# A minibinder against a PRC-barrel domain protein

The target is a PRC-barrel domain-containing protein from unclassified Candidatus Bathyarchaeota.

Target sequence: MFMRPSELEGKNVIETGGRILGTVSGIEFDLSSWKVTHLKVQLSYDSVESLGYKRPRLGRVEIKVPVDVVKAVSDVITIDKSIKDLRRPT

Starting binder sequence: SSSDRSIDAEIPEPIAELFQEALQRGDFSEEWIRRLEEAVRRMKDPRLRRKWEALIRIFEEAPPSKIRLVLRLSAGGITRLRVVVSQ

None of these binders has been made or assayed, so every structure and binding effect here is a prediction.

## The binder's second strand

Trial 1. When I67F and L73R are introduced, the predicted complex is far weaker than with the starting design. Both swaps sit on strand 2, which pairs with the target through backbone hydrogen bonds. At one end, binder I67 bonds to and packs against target L31. At the other, binder L73 bonds to target S25 and rests on P5, E9 and G26. The variant has no reliable placement, so its contacts are unknown. A bulky ring or a long, charged arginine could each be a poor fit.

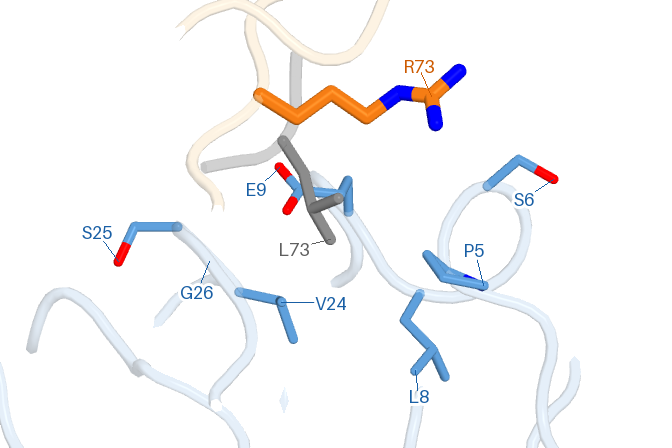
L73R near target P5, E9, S25 and G26, with the old side chain gray, the new one orange and target residues blue. Each close-up shows one of several predicted models, with close polar atoms joined by dashes; some don't hold up in repeat predictions, and the text doesn't count them.

Trial 2. Flag on V70I with L71E: a large predicted loss of affinity. In the incumbent, still the starting design, V70 lies against target E28 and K40, while L71 pairs with the backbone of target I27 and packs on I27 and F29. Again the binder finds no dependable position. Burying a carboxylate against those hydrophobic residues seems costlier than adding a carbon to valine, though the swaps are not tested separately.

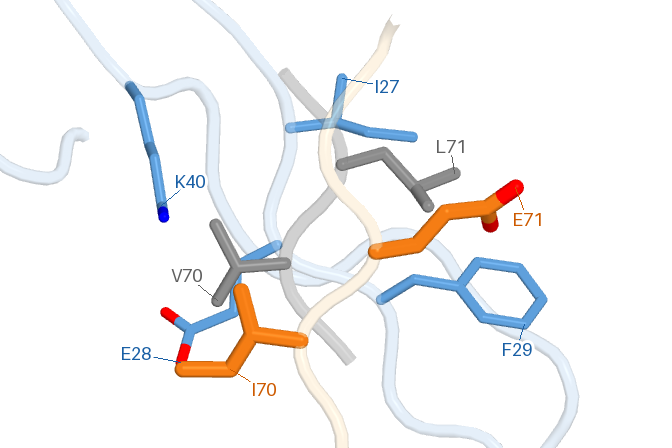
V70I and L71E beside target I27, E28, F29 and K40.

## The helices and loops alongside the strand

Trial 3. Put simply, A22G with W32F is predicted to make the binder stick far more tightly. Neither original residue has a steady contact with the target. Now F32, in helix 2, packs against target W34, and G22, in helix 1, just grazes it. Binder Q20 also gains packing on target R4 and hydrogen bonds to S6, including its backbone. The smaller side chains may let the helices settle closer, but the credit belongs to the pair. This variant becomes the incumbent.

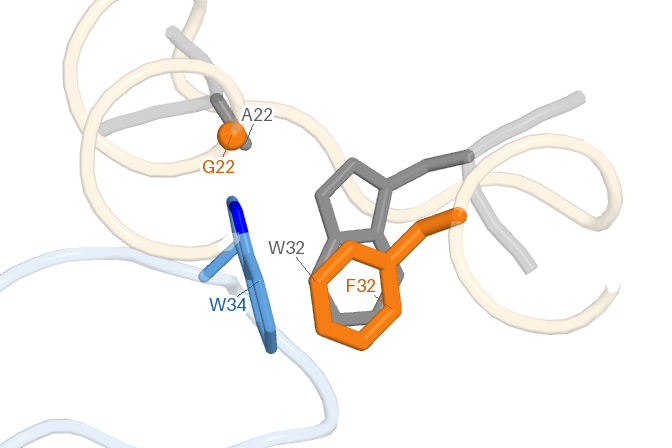
A22G and W32F around target W34.

Trial 4. With R68K and L73N in place, the target is predicted to be engaged far less well than by the incumbent. Binder R68 packs on target E28, forms salt bridges with E28 and D30, and hydrogen-bonds to T37 and H38. Lysine keeps only the D30 bridge, plausibly because its single amine cannot span the partners that arginine's broad tip reaches. Binder N73 still touches target E9, but loses leucine's packing on S25 and G26 and the backbone bond to S25. A new salt bridge from binder R72 to target E62 does not compensate.

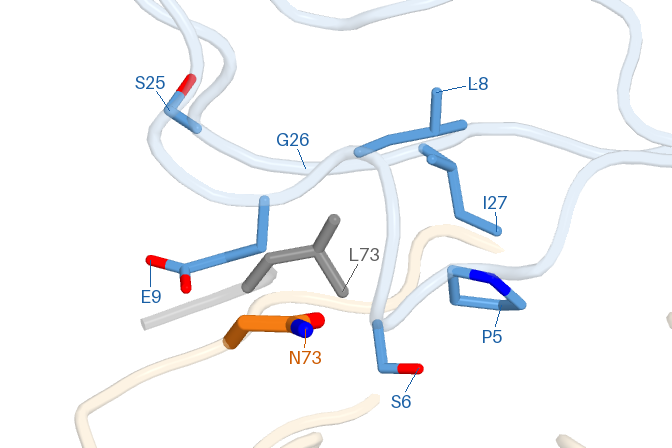
L73N near target E9, S25 and G26.

Trial 5. Next comes L23M with L71I, which hurts predicted binding badly. In helix 1, M23 keeps leucine's contacts with target P5 and F29 and adds I27. On strand 2, I71 stays paired with target I27 but no longer reaches F29. Binder F19 also comes away from target F29 and W34, and binder F32 from W34. Both swaps preserve hydrophobicity, which suggests that shape matters too in this cluster.

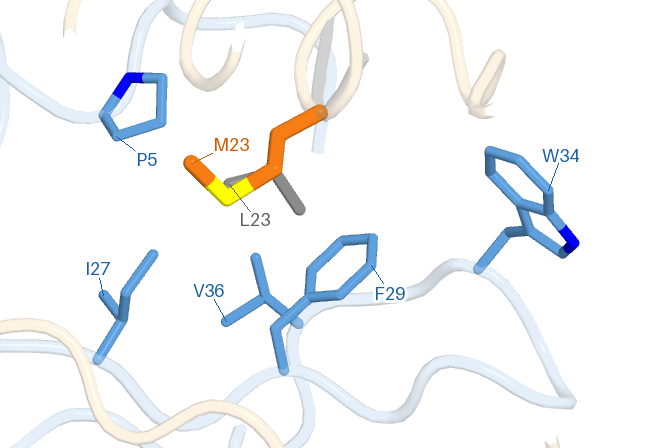
L23M among target P5, I27, F29 and W34.

Trial 6. Once P64R and I67N are made, the binder is expected to hold the target more loosely. The loop residue P64 rests on target S32, whereas R64 finds no lasting partner. Binder N67 retains both the backbone bond and the packing with target L31, though a polar amide is probably a poorer neighbor for leucine. Further away, binder E17 loses its salt bridge to target R4, amid other shifts in the helices. The trial 3 design remains the incumbent.

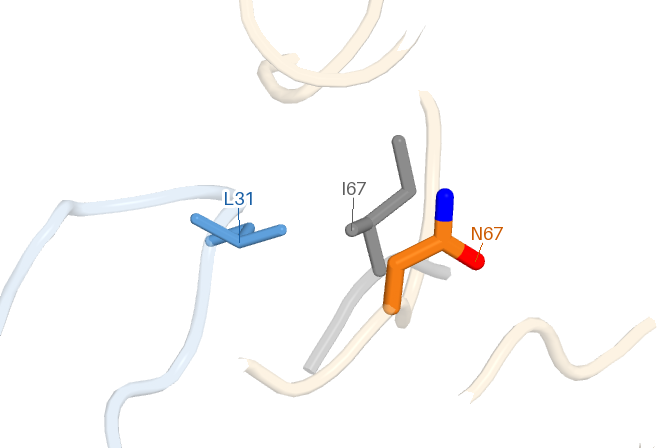
I67N beside target L31.

## The target's N-terminal end and central strand

Trial 7. When Q20D and L69M are introduced, the modelled complex is about as tight as before. Binder D20 keeps the hydrogen bonds to target S6 and adds a salt bridge with R4. Binder M69 reproduces leucine's backbone bond and packing with target F29, while binder V70 loses touch with target K40. The new charge pair brings no net benefit in this combination, and neither swap is kept.

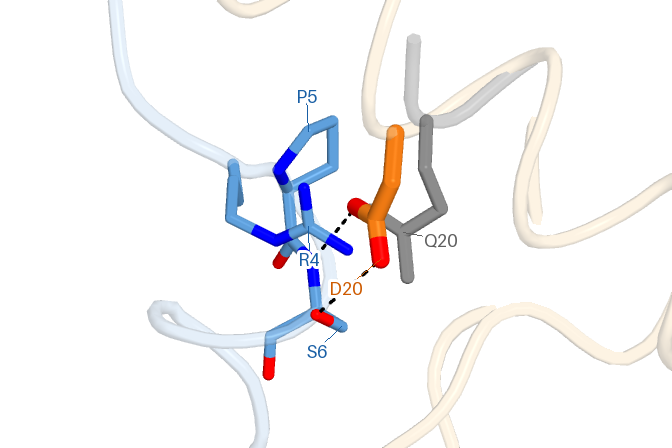
Q20D near target R4, P5 and S6.

Trial 8. Flag on D27E with L69P: probably no change in predicted affinity. Binder residue 27, in a loop, only brushes target W34, and as glutamate it also brushes S33. Binder P69 still packs on target F29 and bonds to its backbone, presumably through the carbonyl, since proline has no amide hydrogen. The backbone bond from binder I67 to target L31 disappears, as does the bridge from binder R68 to target E28. The contacts do not explain why these losses cost so little. The incumbent stays.

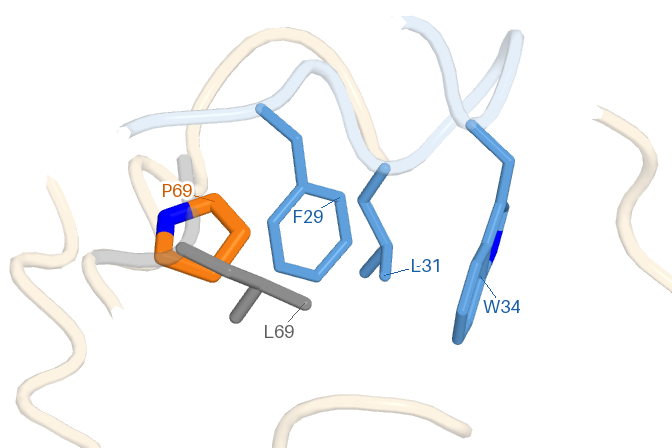
L69P near target F29, L31 and W34.

## Around target L31 and along the paired strands

Trial 9. Put simply, F59Y with I67V is predicted to make the binder stick far less tightly. Binder F59, in helix 3, and I67 both pack against target L31. Their replacements do too, and V67 keeps the backbone bond. The visible losses are in helix 1, where E17 gives up target R4, F19 leaves W34, and Q20 loses the S6 backbone. An added hydroxyl or a shorter side chain might shift the binder's seating, but the local contacts do not account for so large a drop.

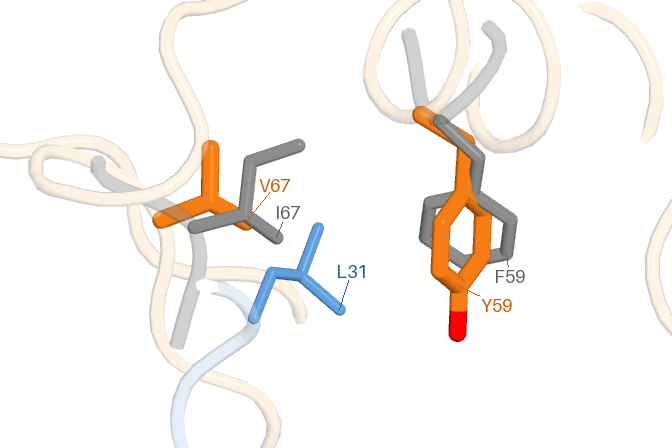
F59Y and I67V around target L31.

Trial 10. With F59Y and L69K in place, modelled engagement of the target is far worse than the incumbent's. No trustworthy complex emerges to show what becomes of the packing on target L31 and F29. Methionine and proline at binder position 69 are both nonpolar, whereas lysine brings a charge toward the F29 ring. That may be the trouble, but F59Y also appears in the previous loss and could be responsible.

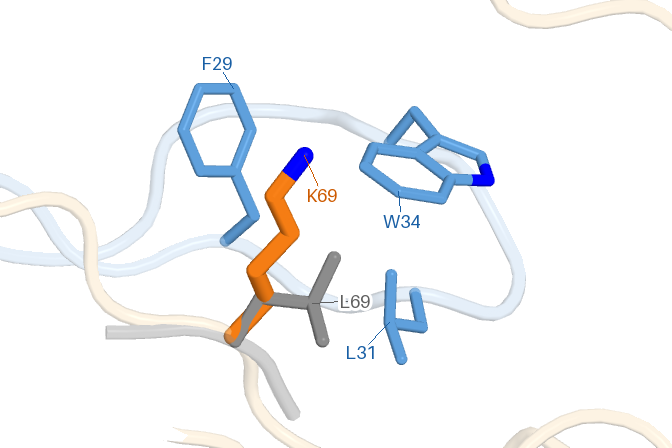
L69K near target F29, L31 and W34.

Trial 11. Consider L73I with S74E, which lowers predicted binding. Binder I73 keeps the backbone bond to target S25 and the packing on E9 and G26, and trades packing on S25 for P5 and I27. Binder residue 74 only skims target E9 in either form, though glutamate puts a like charge near it. Meanwhile binder Q20 loses its hydrogen bonds to target S6, and binder L23 leaves target P5. The branched isoleucine may be crowding helix 1 away from this corner.

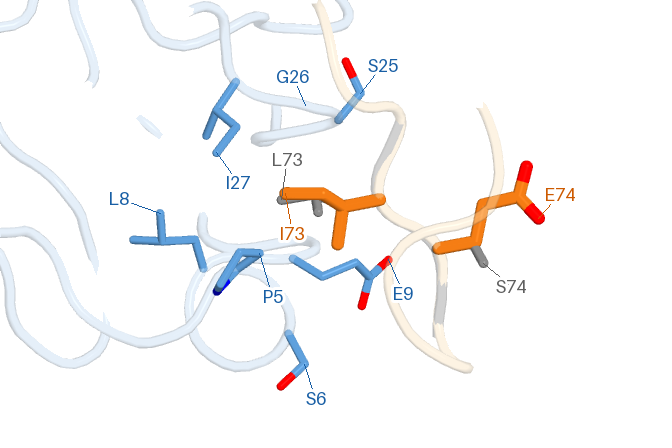
L73I and S74E near target P5, E9, S25, G26 and I27.

Trial 12. Once F59N and S65D are made, the computed grip on the target is far looser, with no well-defined docked position. In the incumbent, F59 covers target L31 and the loop residue S65 barely meets target S32. Asparagine removes a large nonpolar surface, and aspartate adds a charge at the rim. Every variant that replaces F59 with something more polar fares badly, although each carries a second swap.

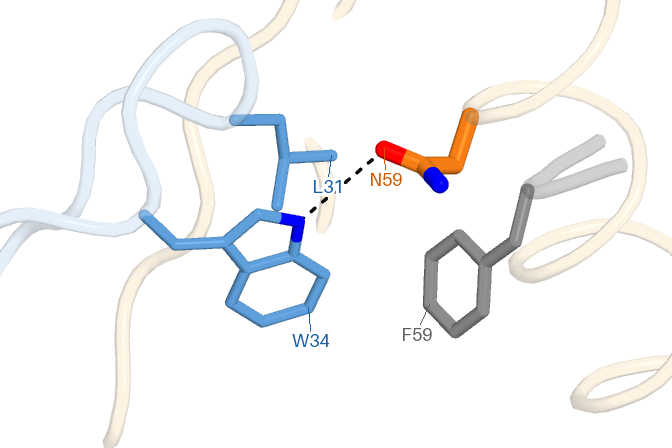
F59N near target L31 and W34.

## Helix 1 and its neighbors on the strand

Trial 13. When Q20E and V84I are introduced, the predicted complex is tighter. Binder E20 preserves the packing on target R4 and the hydrogen bonds to S6, and adds a salt bridge with R4. Binder L23 gains a backbone bond to target M1. Aspartate makes the same bridge in trial 7 without a net gain, so glutamate's extra length may offer better geometry. Binder residue 84, on strand 3, has no steady target contact before or after, but an indirect contribution remains possible. Both swaps join A22G and W32F in the new incumbent.

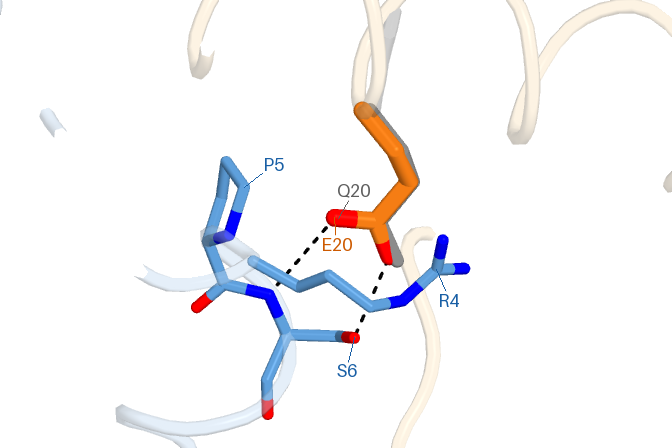
Q20E beside target R4, P5 and S6.

Trial 14. Flag on L69M with L71N: a steep fall in predicted affinity. Binder M69 holds target F29 and also reaches L31. Binder N71 remains paired with target I27 but loses F29, as isoleucine does in trial 5. Helix 1 also lets go of target M1, F2 and M3. Since L69M is tolerated in trial 7, the likelier cause is the polar asparagine in a hydrophobic site.

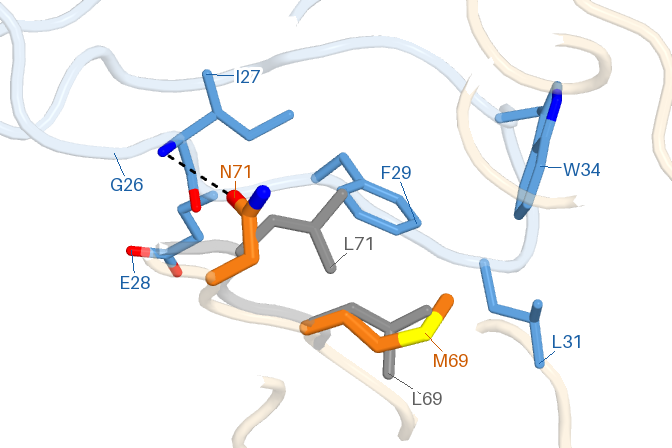
L69M and L71N along target I27, F29 and L31.

Trial 15. Put simply, L23A with V70R is predicted to make the binder stick much less well. Binder A23 touches only target P5, giving up leucine's packing on F29 and W34 and its backbone bond to M1. Binder R70 gains a salt bridge with target E28 but sits close to the like-charged K40. Binder E20 also loses its bridge to target R4. Both a gap in the hydrophobic cluster and charge repulsion could contribute.

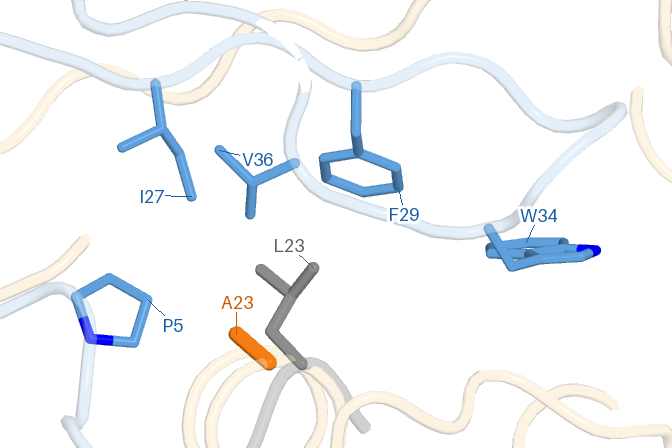
L23A near target P5, F29 and W34.

Trial 16. With E20Q and R68Q in place, the target is expected to be held less well than by the incumbent. Binder Q20 keeps the hydrogen bonds to target S6 but cannot form a salt bridge with R4. Binder Q68 offers only a hydrogen bond to target E28, in place of arginine's network with E28, D30, T37 and H38. Contacts with target M1, F2 and M3 fall away too. Each swap removes a complementary charge, so either may matter, and neither is kept.

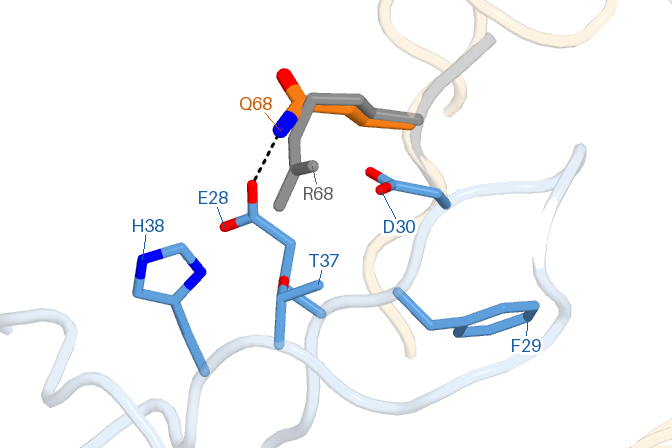
R68Q near target E28, D30, T37 and H38.

## What the target wants from a binder

The best design overall comes from trial 13 and carries Q20E, A22G, W32F and V84I. Its interface is confidently modelled, and its predicted binding is far better than that of the starting design.

Final binder sequence: SSSDRSIDAEIPEPIAELFEEGLQRGDFSEEFIRRLEEAVRRMKDPRLRRKWEALIRIFEEAPPSKIRLVLRLSAGGITRLRVIVSQ

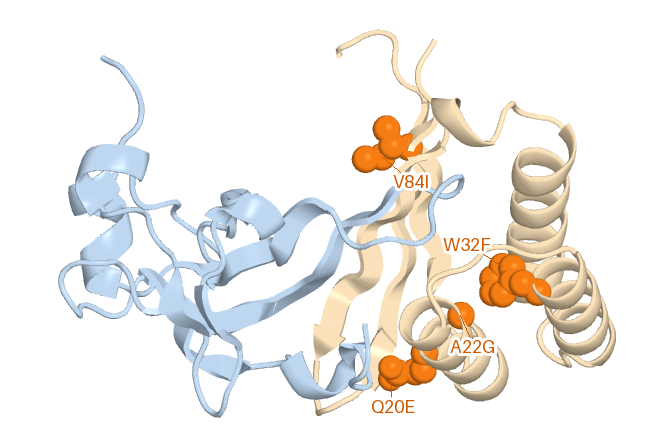
The whole final complex, with the target pale blue, the binder pale orange and side chains that differ from the start as orange spheres.

The predictions favor a strand whose backbone pairs with target L31, F29, I27 and S25 through binder positions 67, 69, 71 and 73. They prefer isoleucine at 67 and leucine at 71 and 73, while 69 accepts other nonpolar residues. On the strand's other face, they favor arginine at 68 for target E28 and D30, and a small, uncharged valine at 70 between target E28 and K40.

Beside the strand, they favor a hydrophobic cover, with binder F19 and L23 on target F29 and W34, binder F28 and F59 on target L31, and binder F32, introduced together with G22, on target W34. Binder P64 rests on target S32. Helix 1 does best with glutamates at 17 and 20 facing target R4, with E20 also bonding to S6 and binder Q24 reaching target F2 and M3.

Because every swap is tested with a partner, these preferences are inferences. The predictions argue against polar or charged residues at binder positions 59, 67, 71 and 73, lysine at 69, shrinking L23, and replacing R68. Even conservative swaps in the hydrophobic cluster deserve caution, since they often coincide with lost contacts elsewhere.